# An antibody against a Corynebacterium Asp23/Gls24 protein

A phenylalanine on a glycine-rich loop is the landmark of this site on an Asp23/Gls24 family envelope stress response protein from Corynebacterium. The binder is an antibody Fv, numbered sequentially along each chain. All structures and changes in binding described here are predictions, not measurements.

Target: MPATSTPRAAPPLDPVPARRAMALARALLGVDGIAALHPGLFGEVALLYPRGRVPGLRVTPGPAPRLEVHVVVDFSAYRRPLSGLAATVRDVVRESGVDLPVDVVFADGTESPVTRRPPR

Starting design: VH: QVHLVQSGSELKKPGASVKVSCKASGYTFTSNSIKWVRQAPGQGLEWMGWIYLNDGETAYAQGFTGRFVFSLDTSVDTAFLEISSLKTEDTGIYYCATTVYEKISDDNVYIIADAVWGRGTLVTVSS VL: QSVLTQPPSASGTPGQSVNISCSGSSSNIGIFLVYWYQQLPGTAPKLLIYRKYRRPSGVPDRFSGSKSDTSASLAISGLRSEDEADYYCATWDLDTSDNLFGGGTKLTVL

Co-folded model of the target and the binder:
């Protein structure tokens, strides 16, 4: 919360709030062609909060932060160029109210459905 | 080409400390994370945690929140694992590892290209 | 307490196929993909990709992974003597927010 009587412009670099991150994760799991969010090869890809984690999302540090979105492609359901899926991911991020530039990581692919369980 | 070069073997007595280094080359040090993995003799792999290269934020796996400290020296692109109050059960090989990404589009679309591991540092703790 | 369970050993003869199992739970394998690591004697672990994606790590097609419910399996077809190694399954666990390795399976090629 700003401490001043005059609103400052929100820093464009603020972290993604936990509720917004969870809503974004659910929205991404609803996209045709996304089988799952990907927590990284070592479990390092997550937004970290005091009482939880949202796997598959990460904000890069530094003066120009970006949102990384790591996903598993469902090739049994998606037969179009990955650039189209990347565009859909960017649209979902924007529609979820996250105002960060997006890096899309197609971390893995599957030819079989996986169980989708949104983060709590 | 991403490489992780680890420091050499260490022989220590119980109660001493050790600092294992992991020097990164072939990518910008500040854009990724270093993960640490322990392997006791004849045993399996055990995640220890990771350190983010950009800001030094750490995450430790359960069981590694005490005597184990991850750190960075960005001036020489090197991550460190320090183990204090060494015990004989700390004997093992300590690996560092990282994920290699490949950009496949000017529109910031990536794939995972590989996982790169250092060759390991043997730490032996015996009286 | 979340655990991935593998048989401690497996064996096969050159040219045969072998499966290495990994048992978990609904909070890990039931949700997340399972990765397999190969560790040749005296070397660091190496990631196996159980199914190729456009830019694979170079793992031969004879390595493949599958999962059903809360279990996963690594299949190795056309066994070769160089496949003799330790194999580890790995996944993430939602309930503990932690990484898990299986205990490892030592594959012997007879």
């Amino acid at each position: 919360m700003p401490a001043t009587s005059t609103p400052r412009a929100a820093p464009p670099l603020d972290p993604v709030p936990a509720r917004r991150a969870m809503a974004l994760a659910r929205a991404l799991l609803g996209v045709d062609g996304i089988a799952a969010l990907h927590p990284g090869l070592f479990g390092e890809v997550a937004l970290l909060y005091p009482r939880g984690r949202v796997p598959g999302l990460r904000v890069t540090p530094g003066p120009a932060p970006r949102l990384e979105v790591h996903v598993v492609v469902d090739f049994s359901a998606y037969r179009r160029p990955l650039s189209g899926l990347a565009a859909t991911v960017r649209d979902v991020v924007r529609e979820s109210g996250v105002d960060l530039p997006v890096d899309v990581v197609f971390a893995d692919g599957t030819e079989s459905p996986v169980t989708r369980r949104p983060p709590r | 080409q991403v490489h992780l070069v680890q420091s050499g073997s260490e022989l220590k007595k119980p109660g001493a400390s050790v600092k294992v280094s992991c020097k990164a080359s072939g990518y910008t040090f500040t854009s990724n994370s270093i993960k640490w993995v322990r392997q006791a003799p004849g045993q399996g792999l055990e995640w220890m945690g990771w350190i983010y290269l950009n800001d030094g934020e750490t995450a430790y796996a359960q069981g590694f929140t005490g005597r184990f400290v991850f750190s960075l020296d960005t001036s020489v692109d090197t991550a460190f694992l320090e183990i204090s109050s060494l015990k004989t059960e700390d004997t093992g090989i300590y690996y560092c590892a990282t994920t290699v990404y490949e950009k496949i589009s000017d529109d910031n679309v990536y794939i995972i290209a590989d996982a790169v591991w250092g060759r390991g540092t043997l730490v032996t703790v015996s009286s | 307490q979340s655990v991935l369970t593998q048989p401690p050993s497996a064996s096969g003869t050159p040219g045969q196929s072998v499966n290495i199992s990994c048992s978990g739970s609904s909070s890990n394998i039931g949700i997340f993909l399972v990765y397999w690591y190969q560790q040749l004697p005296g070397t660091a672990p190496k990631l196996l990709i159980y199914r190729k994606y456009r830019r694979p790590s170079g793992v031969p097609d004879r390595f493949s992974g599958s999962k059903s419910d809360t279990s996963a399996s690594l299949a190795i077809s056309g066994l070769r003597s160089e496949d003799e190694a330790d194999y580890y399954c790995a996944t993430w666990d939602l309930d503990t927010s932690d990484n898990l390795f299986g205990g490892g399976t030592k594959l012997t090629v007879l």

Both antibody chains surround that landmark, Phe42, while heavy-chain CDR3 pairs with the target strand at Val104 to Phe106. Each step modifies the parent sequence, the best design so far.

## The strand edge and the light-chain rim

Step 1. Introduced together, isoleucine in place of heavy-chain Asn108 and lysine in place of light-chain Tyr53 give a severely compromised predicted affinity. Asn108 pairs with the target's Val104 backbone, and Tyr53 rests against its Phe75 and Leu82. A charge may suit that hydrophobic patch poorly, but no reliable pose emerges, and the two changes cannot be separated.

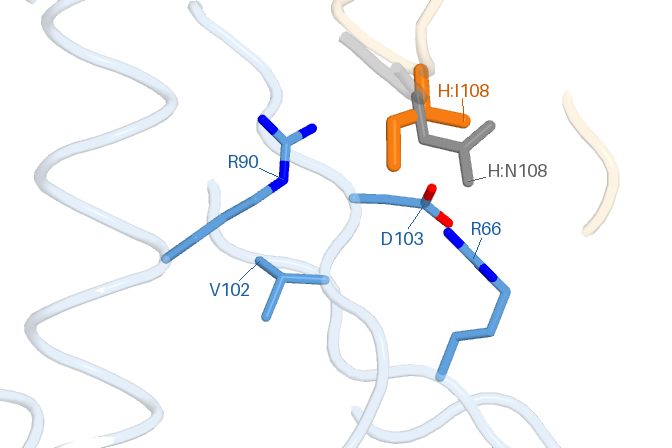
Isoleucine in place of heavy-chain Asn108 near target Arg90 and Asp103, with the old side chain gray, the new one orange and target residues blue. In every panel, a dashed line is a polar contact in that particular model; the discussion ignores those that don't recur across predictions.

Step 2. Glutamate in place of light-chain Ser27 has essentially no predicted effect. The serine has no lasting contact, whereas glutamate forms a salt bridge with the target's Arg117. Exposed ion pairs often gain little over solvation, and light-chain Asn99 also loses its hydrogen bond to the target's Phe42.

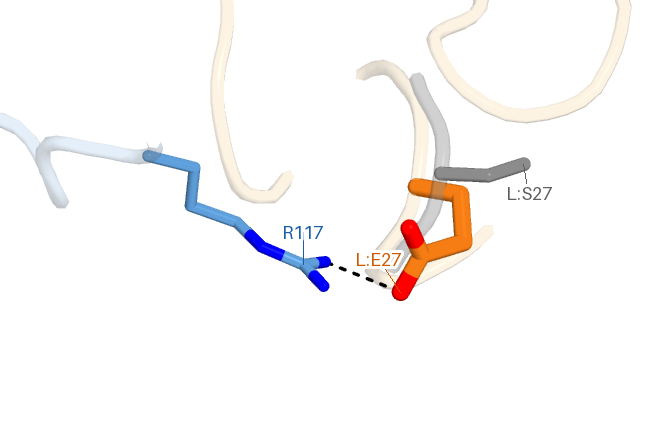
Glutamate in place of light-chain Ser27, with target Arg117.

## The Phe42 loop and the flanking arginines

Step 3. Lysine in place of light-chain Asn99 renders the modelled binder far less sticky. Asparagine touches the target's Phe42 and hydrogen-bonds to the backbone there and at Gly43, while lysine keeps no stable contact. A long, charged side chain probably cannot fit against this loop.

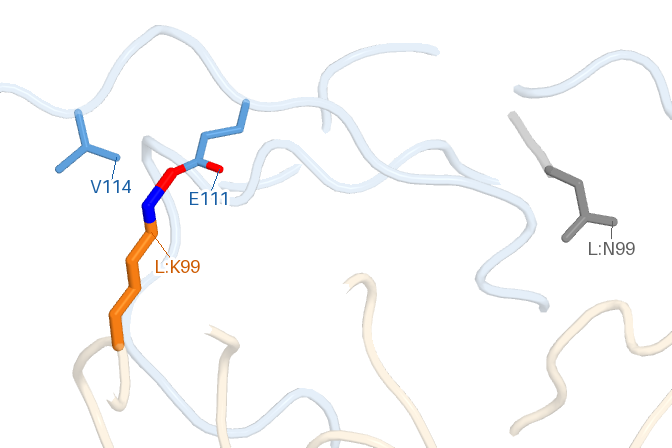
Lysine in place of light-chain Asn99, with target Glu111 and Val114 and the parent superimposed on the variant's pose.

Step 4. Serine in place of heavy-chain Trp50, with phenylalanine in place of heavy-chain Ala115: a much worse predicted binder. Trp50 covers the target's Gly43 and Glu44, and Ala115 lies against its Phe42. Stripping one wall and crowding another could each disturb the fit, but the variant's placement is too uncertain to tell.

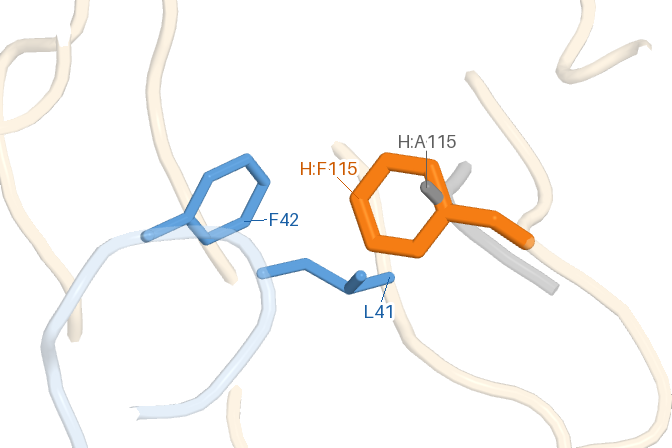
Phenylalanine in place of heavy-chain Ala115, with target Leu41 and Phe42.

Step 5. By the model's reckoning, the variant with glycine in place of light-chain Ser26 binds about as well as the parent sequence. A backbone hydrogen bond to the target's Arg117 dwindles to a glancing contact, suggesting that this rim contributes little.

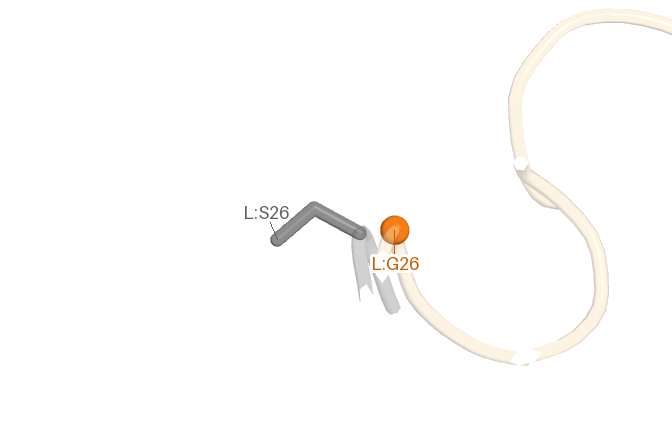
Glycine in place of light-chain Ser26, with no target residue near enough to draw.

Step 6. With lysine in place of heavy-chain Thr99 and tyrosine in place of heavy-chain Asn108, predicted affinity decreases sharply. Lysine turns threonine's hydrogen bond with the target's Glu44 into a salt bridge, but heavy-chain Lys35 loses its own bridge to that glutamate, so the lysines may compete. Tyrosine keeps the backbone bonds but no longer packs against the target's Asp103. Either change could be costly.

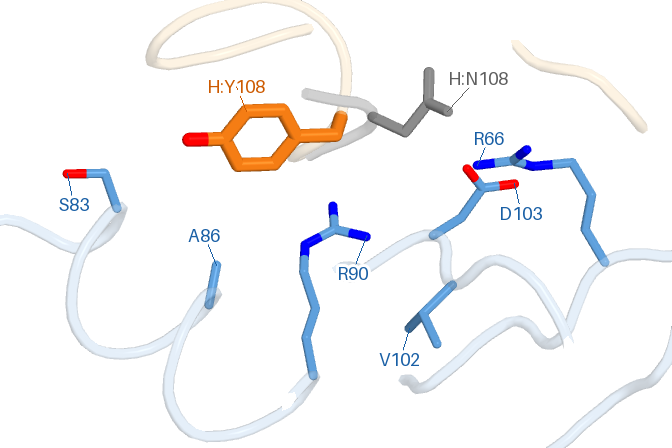
Tyrosine in place of heavy-chain Asn108, with target Arg66, Arg90 and Asp103.

## The hydrophobic patch and the surroundings of Leu41

Step 7. Introduced together, phenylalanine in place of light-chain Tyr53 and tyrosine in place of light-chain Leu94 give an improved predicted affinity. Without the hydroxyl, the ring at 53 keeps the target's Phe75 and Leu82 and also reaches Val73, Phe106 and Asp108. Position 94 goes from brushing the target's Arg117 to having no regular partner. Better hydrophobic packing is the likely explanation, though it is not isolated. Both changes enter the parent sequence.

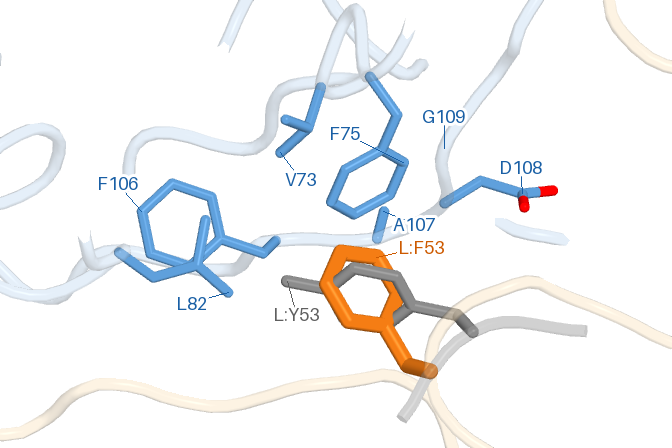
Phenylalanine in place of light-chain Tyr53, with target Val73, Phe75, Leu82 and Phe106.

Step 8. Glutamate in place of light-chain Tyr35 is predicted to be unfavorable. Both residues touch the target's Leu41, but only tyrosine hydrogen-bonds to its His38 and Asp108. Glutamate is shorter, and its charge may be unwelcome near the aspartate.

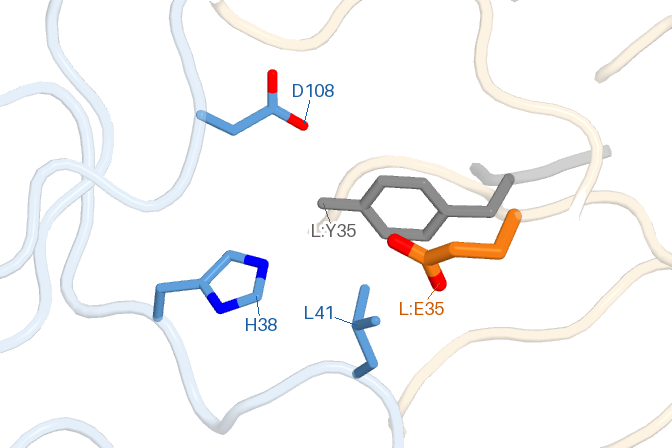
Glutamate in place of light-chain Tyr35, with target His38, Leu41 and Asp108.

Step 9. Tryptophans in place of heavy-chain Thr99 and Asp107 render the modelled binder much less sticky. In the parent sequence, Thr99 sits against the target's Leu41, and Asp107 makes a backbone hydrogen bond with its Arg90. No dependable complex results. Crowding at 99 would also fit step 6, but neither step tests that position alone.

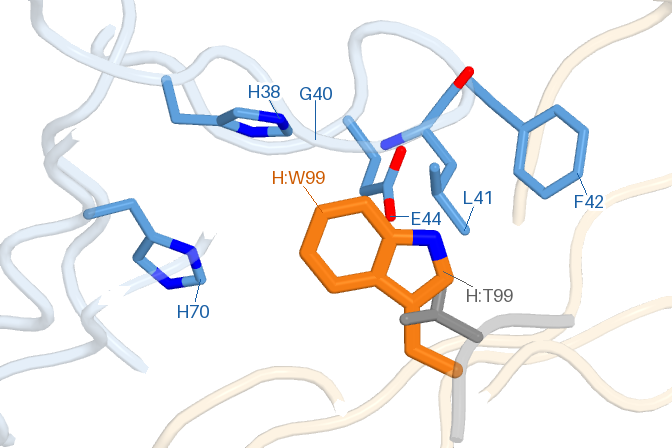
Tryptophan in place of heavy-chain Thr99, with target Leu41, Phe42 and Glu44.

Step 10. Tryptophan in place of heavy-chain Tyr110, with phenylalanine in place of light-chain Tyr35: a worse predicted binder. Tryptophan preserves the strand pairing and adds a hydrogen bond to the target's Asp103. Phenylalanine packs against the target's His38 and Leu41 but forfeits the hydrogen bonds to His38 and Asp108. Together with step 8, this suggests that the hydroxyl matters, although tryptophan may share the cost.

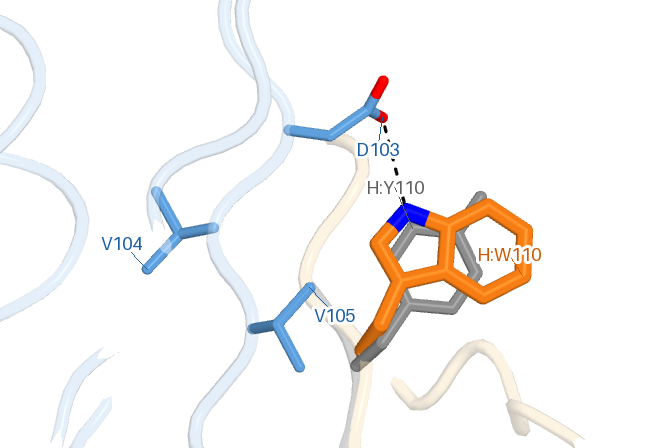
Tryptophan in place of heavy-chain Tyr110, with target Asp103, Val104 and Val105.

## Heavy-chain CDR2 and light-chain CDR3

Step 11. By the model's reckoning, the variant with asparagine in place of heavy-chain Tyr52 is about as good a binder as the parent sequence. Tyrosine lies against the target's Glu44 and Arg58 and hydrogen-bonds to the Glu44 backbone, while asparagine only grazes Arg58. Contacts regained elsewhere, including one from heavy-chain Thr99 to Glu44, may compensate.

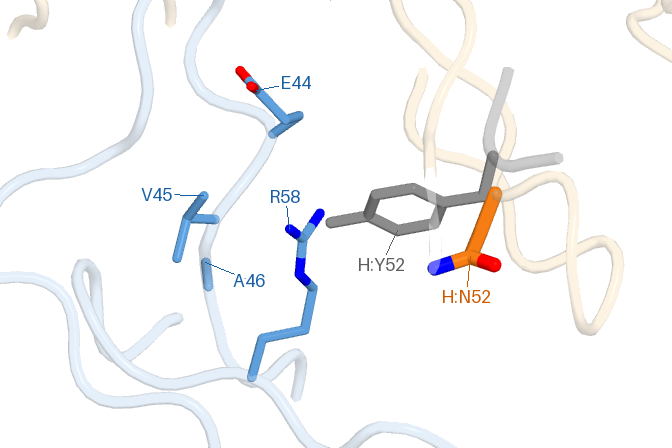
Asparagine in place of heavy-chain Tyr52, with target Glu44 and Arg58.

Step 12. With phenylalanine in place of heavy-chain Tyr52 and asparagine in place of light-chain Lys52, predicted affinity decreases steeply. The lysine forms a salt bridge with the target's Glu111 and packs against its Phe75 and Gly109. Since step 11 tolerates losing the tyrosine, the lysine is the likelier loss. Without a trustworthy pose, however, harm from phenylalanine remains possible.

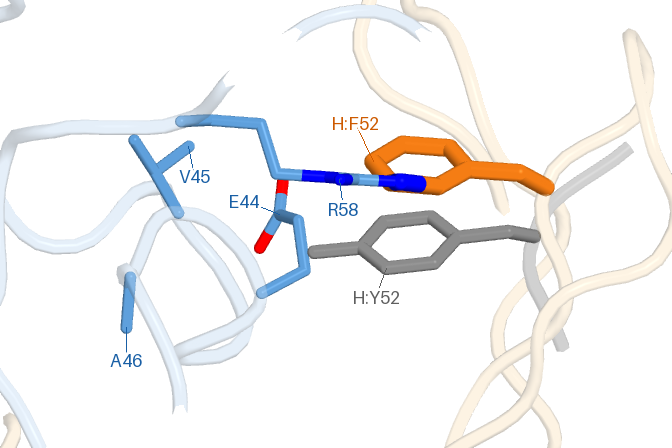
Phenylalanine in place of heavy-chain Tyr52, with target Glu44 and Arg58.

Step 13. Introduced together, aspartate in place of heavy-chain Asn54 and valine in place of light-chain Trp92 improve the predicted affinity. Aspartate retains contact with the target's Pro61 and adds a salt bridge to its Arg58, as does neighboring heavy-chain Asp55. Valine touches the target's Pro39 and Gly43 with far less bulk than tryptophan, while light-chain Asn99 loses its hydrogen bond to Phe42. Charge pairing or a better loop fit could explain the gain, and both changes are carried forward.

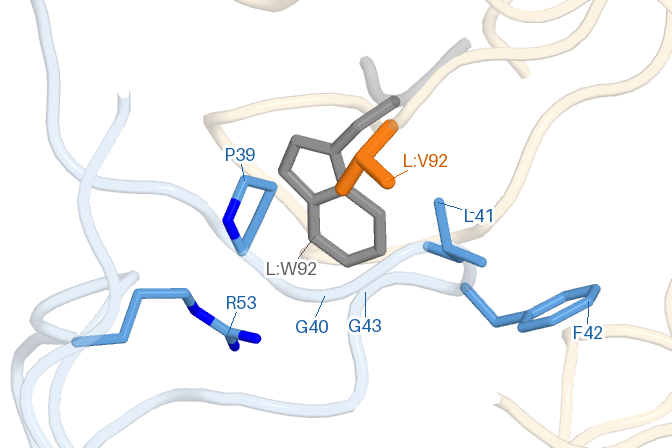
Valine in place of light-chain Trp92, with target Pro39, Phe42 and Gly43.

Step 14. Arginine in place of light-chain Thr96 is unfavorable in the prediction. Threonine makes a backbone hydrogen bond with the target's Arg53, which the new residue hardly reaches. Repulsion between the arginines is a plausible cause.

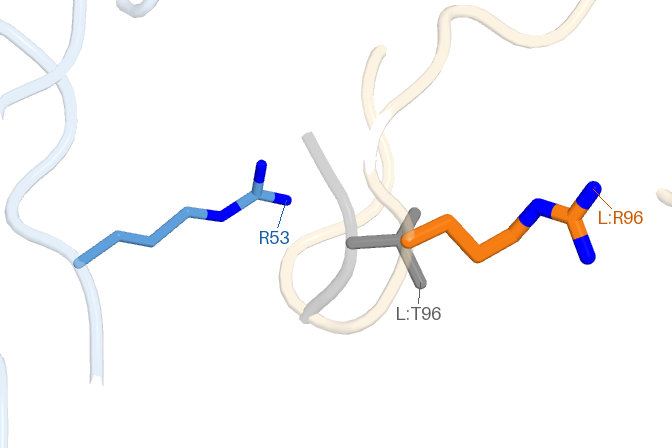
Arginine in place of light-chain Thr96, with target Arg53.

Step 15. Threonine in place of light-chain Asn99 renders the modelled binder stickier. In this parent sequence, asparagine only packs against the target's Phe42. Threonine keeps that packing and restores the hydrogen bond to its backbone. Given lysine's result in step 3, the position appears to suit a compact polar residue. This change is kept.

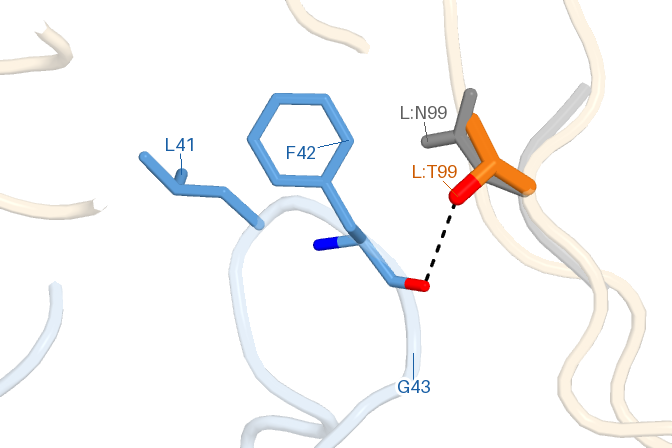
Threonine in place of light-chain Asn99, with target Leu41, Phe42 and Gly43.

## The interface as a whole

The best design combines heavy-chain Asp54 with light-chain Phe53, Val92, Tyr94 and Thr99. It is predicted to bind far better than the starting design, and its interface is modelled with confidence.

Final design: VH: QVHLVQSGSELKKPGASVKVSCKASGYTFTSNSIKWVRQAPGQGLEWMGWIYLDDGETAYAQGFTGRFVFSLDTSVDTAFLEISSLKTEDTGIYYCATTVYEKISDDNVYIIADAVWGRGTLVTVSS VL: QSVLTQPPSASGTPGQSVNISCSGSSSNIGIFLVYWYQQLPGTAPKLLIYRKFRRPSGVPDRFSGSKSDTSASLAISGLRSEDEADYYCATVDYDTSDTLFGGGTKLTVL

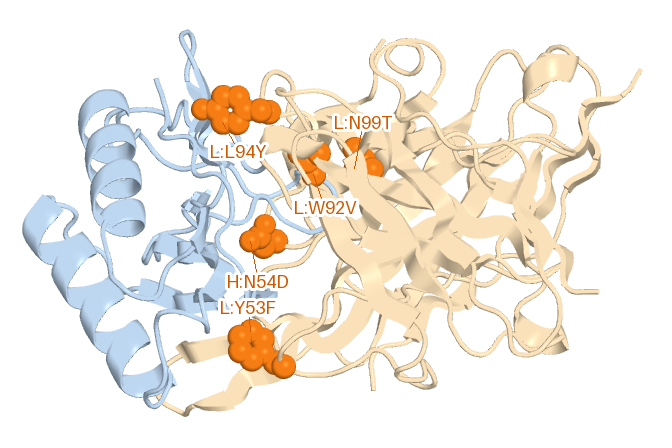
The final complex, with the target pale blue, the binder pale orange and side chains that differ from the start as orange spheres.

The predictions favor a close fit around the target's Phe42 loop, with a small hydrogen-bonding residue at light-chain 99 and a tyrosine at light-chain 35 to reach the target's His38 and Asp108. Heavy-chain CDR3 pairs with the target's strand throughout the improved designs. On evidence from paired changes, the predictions also favor a nonpolar ring at light-chain 53 for the Phe75 and Leu82 patch, and complementary charges: heavy-chain Lys35 for the target's Glu44, heavy-chain Asp54 and Asp55 for its Arg58, and light-chain Lys52 for its Glu111.

They disfavor positive charge at light-chain 96 and 99, glutamate at light-chain 35 and, less certainly, added bulk at heavy-chain 99 and 115 or replacement of heavy-chain Trp50 and Asn108. Contacts with the target's Arg117 appear to offer little.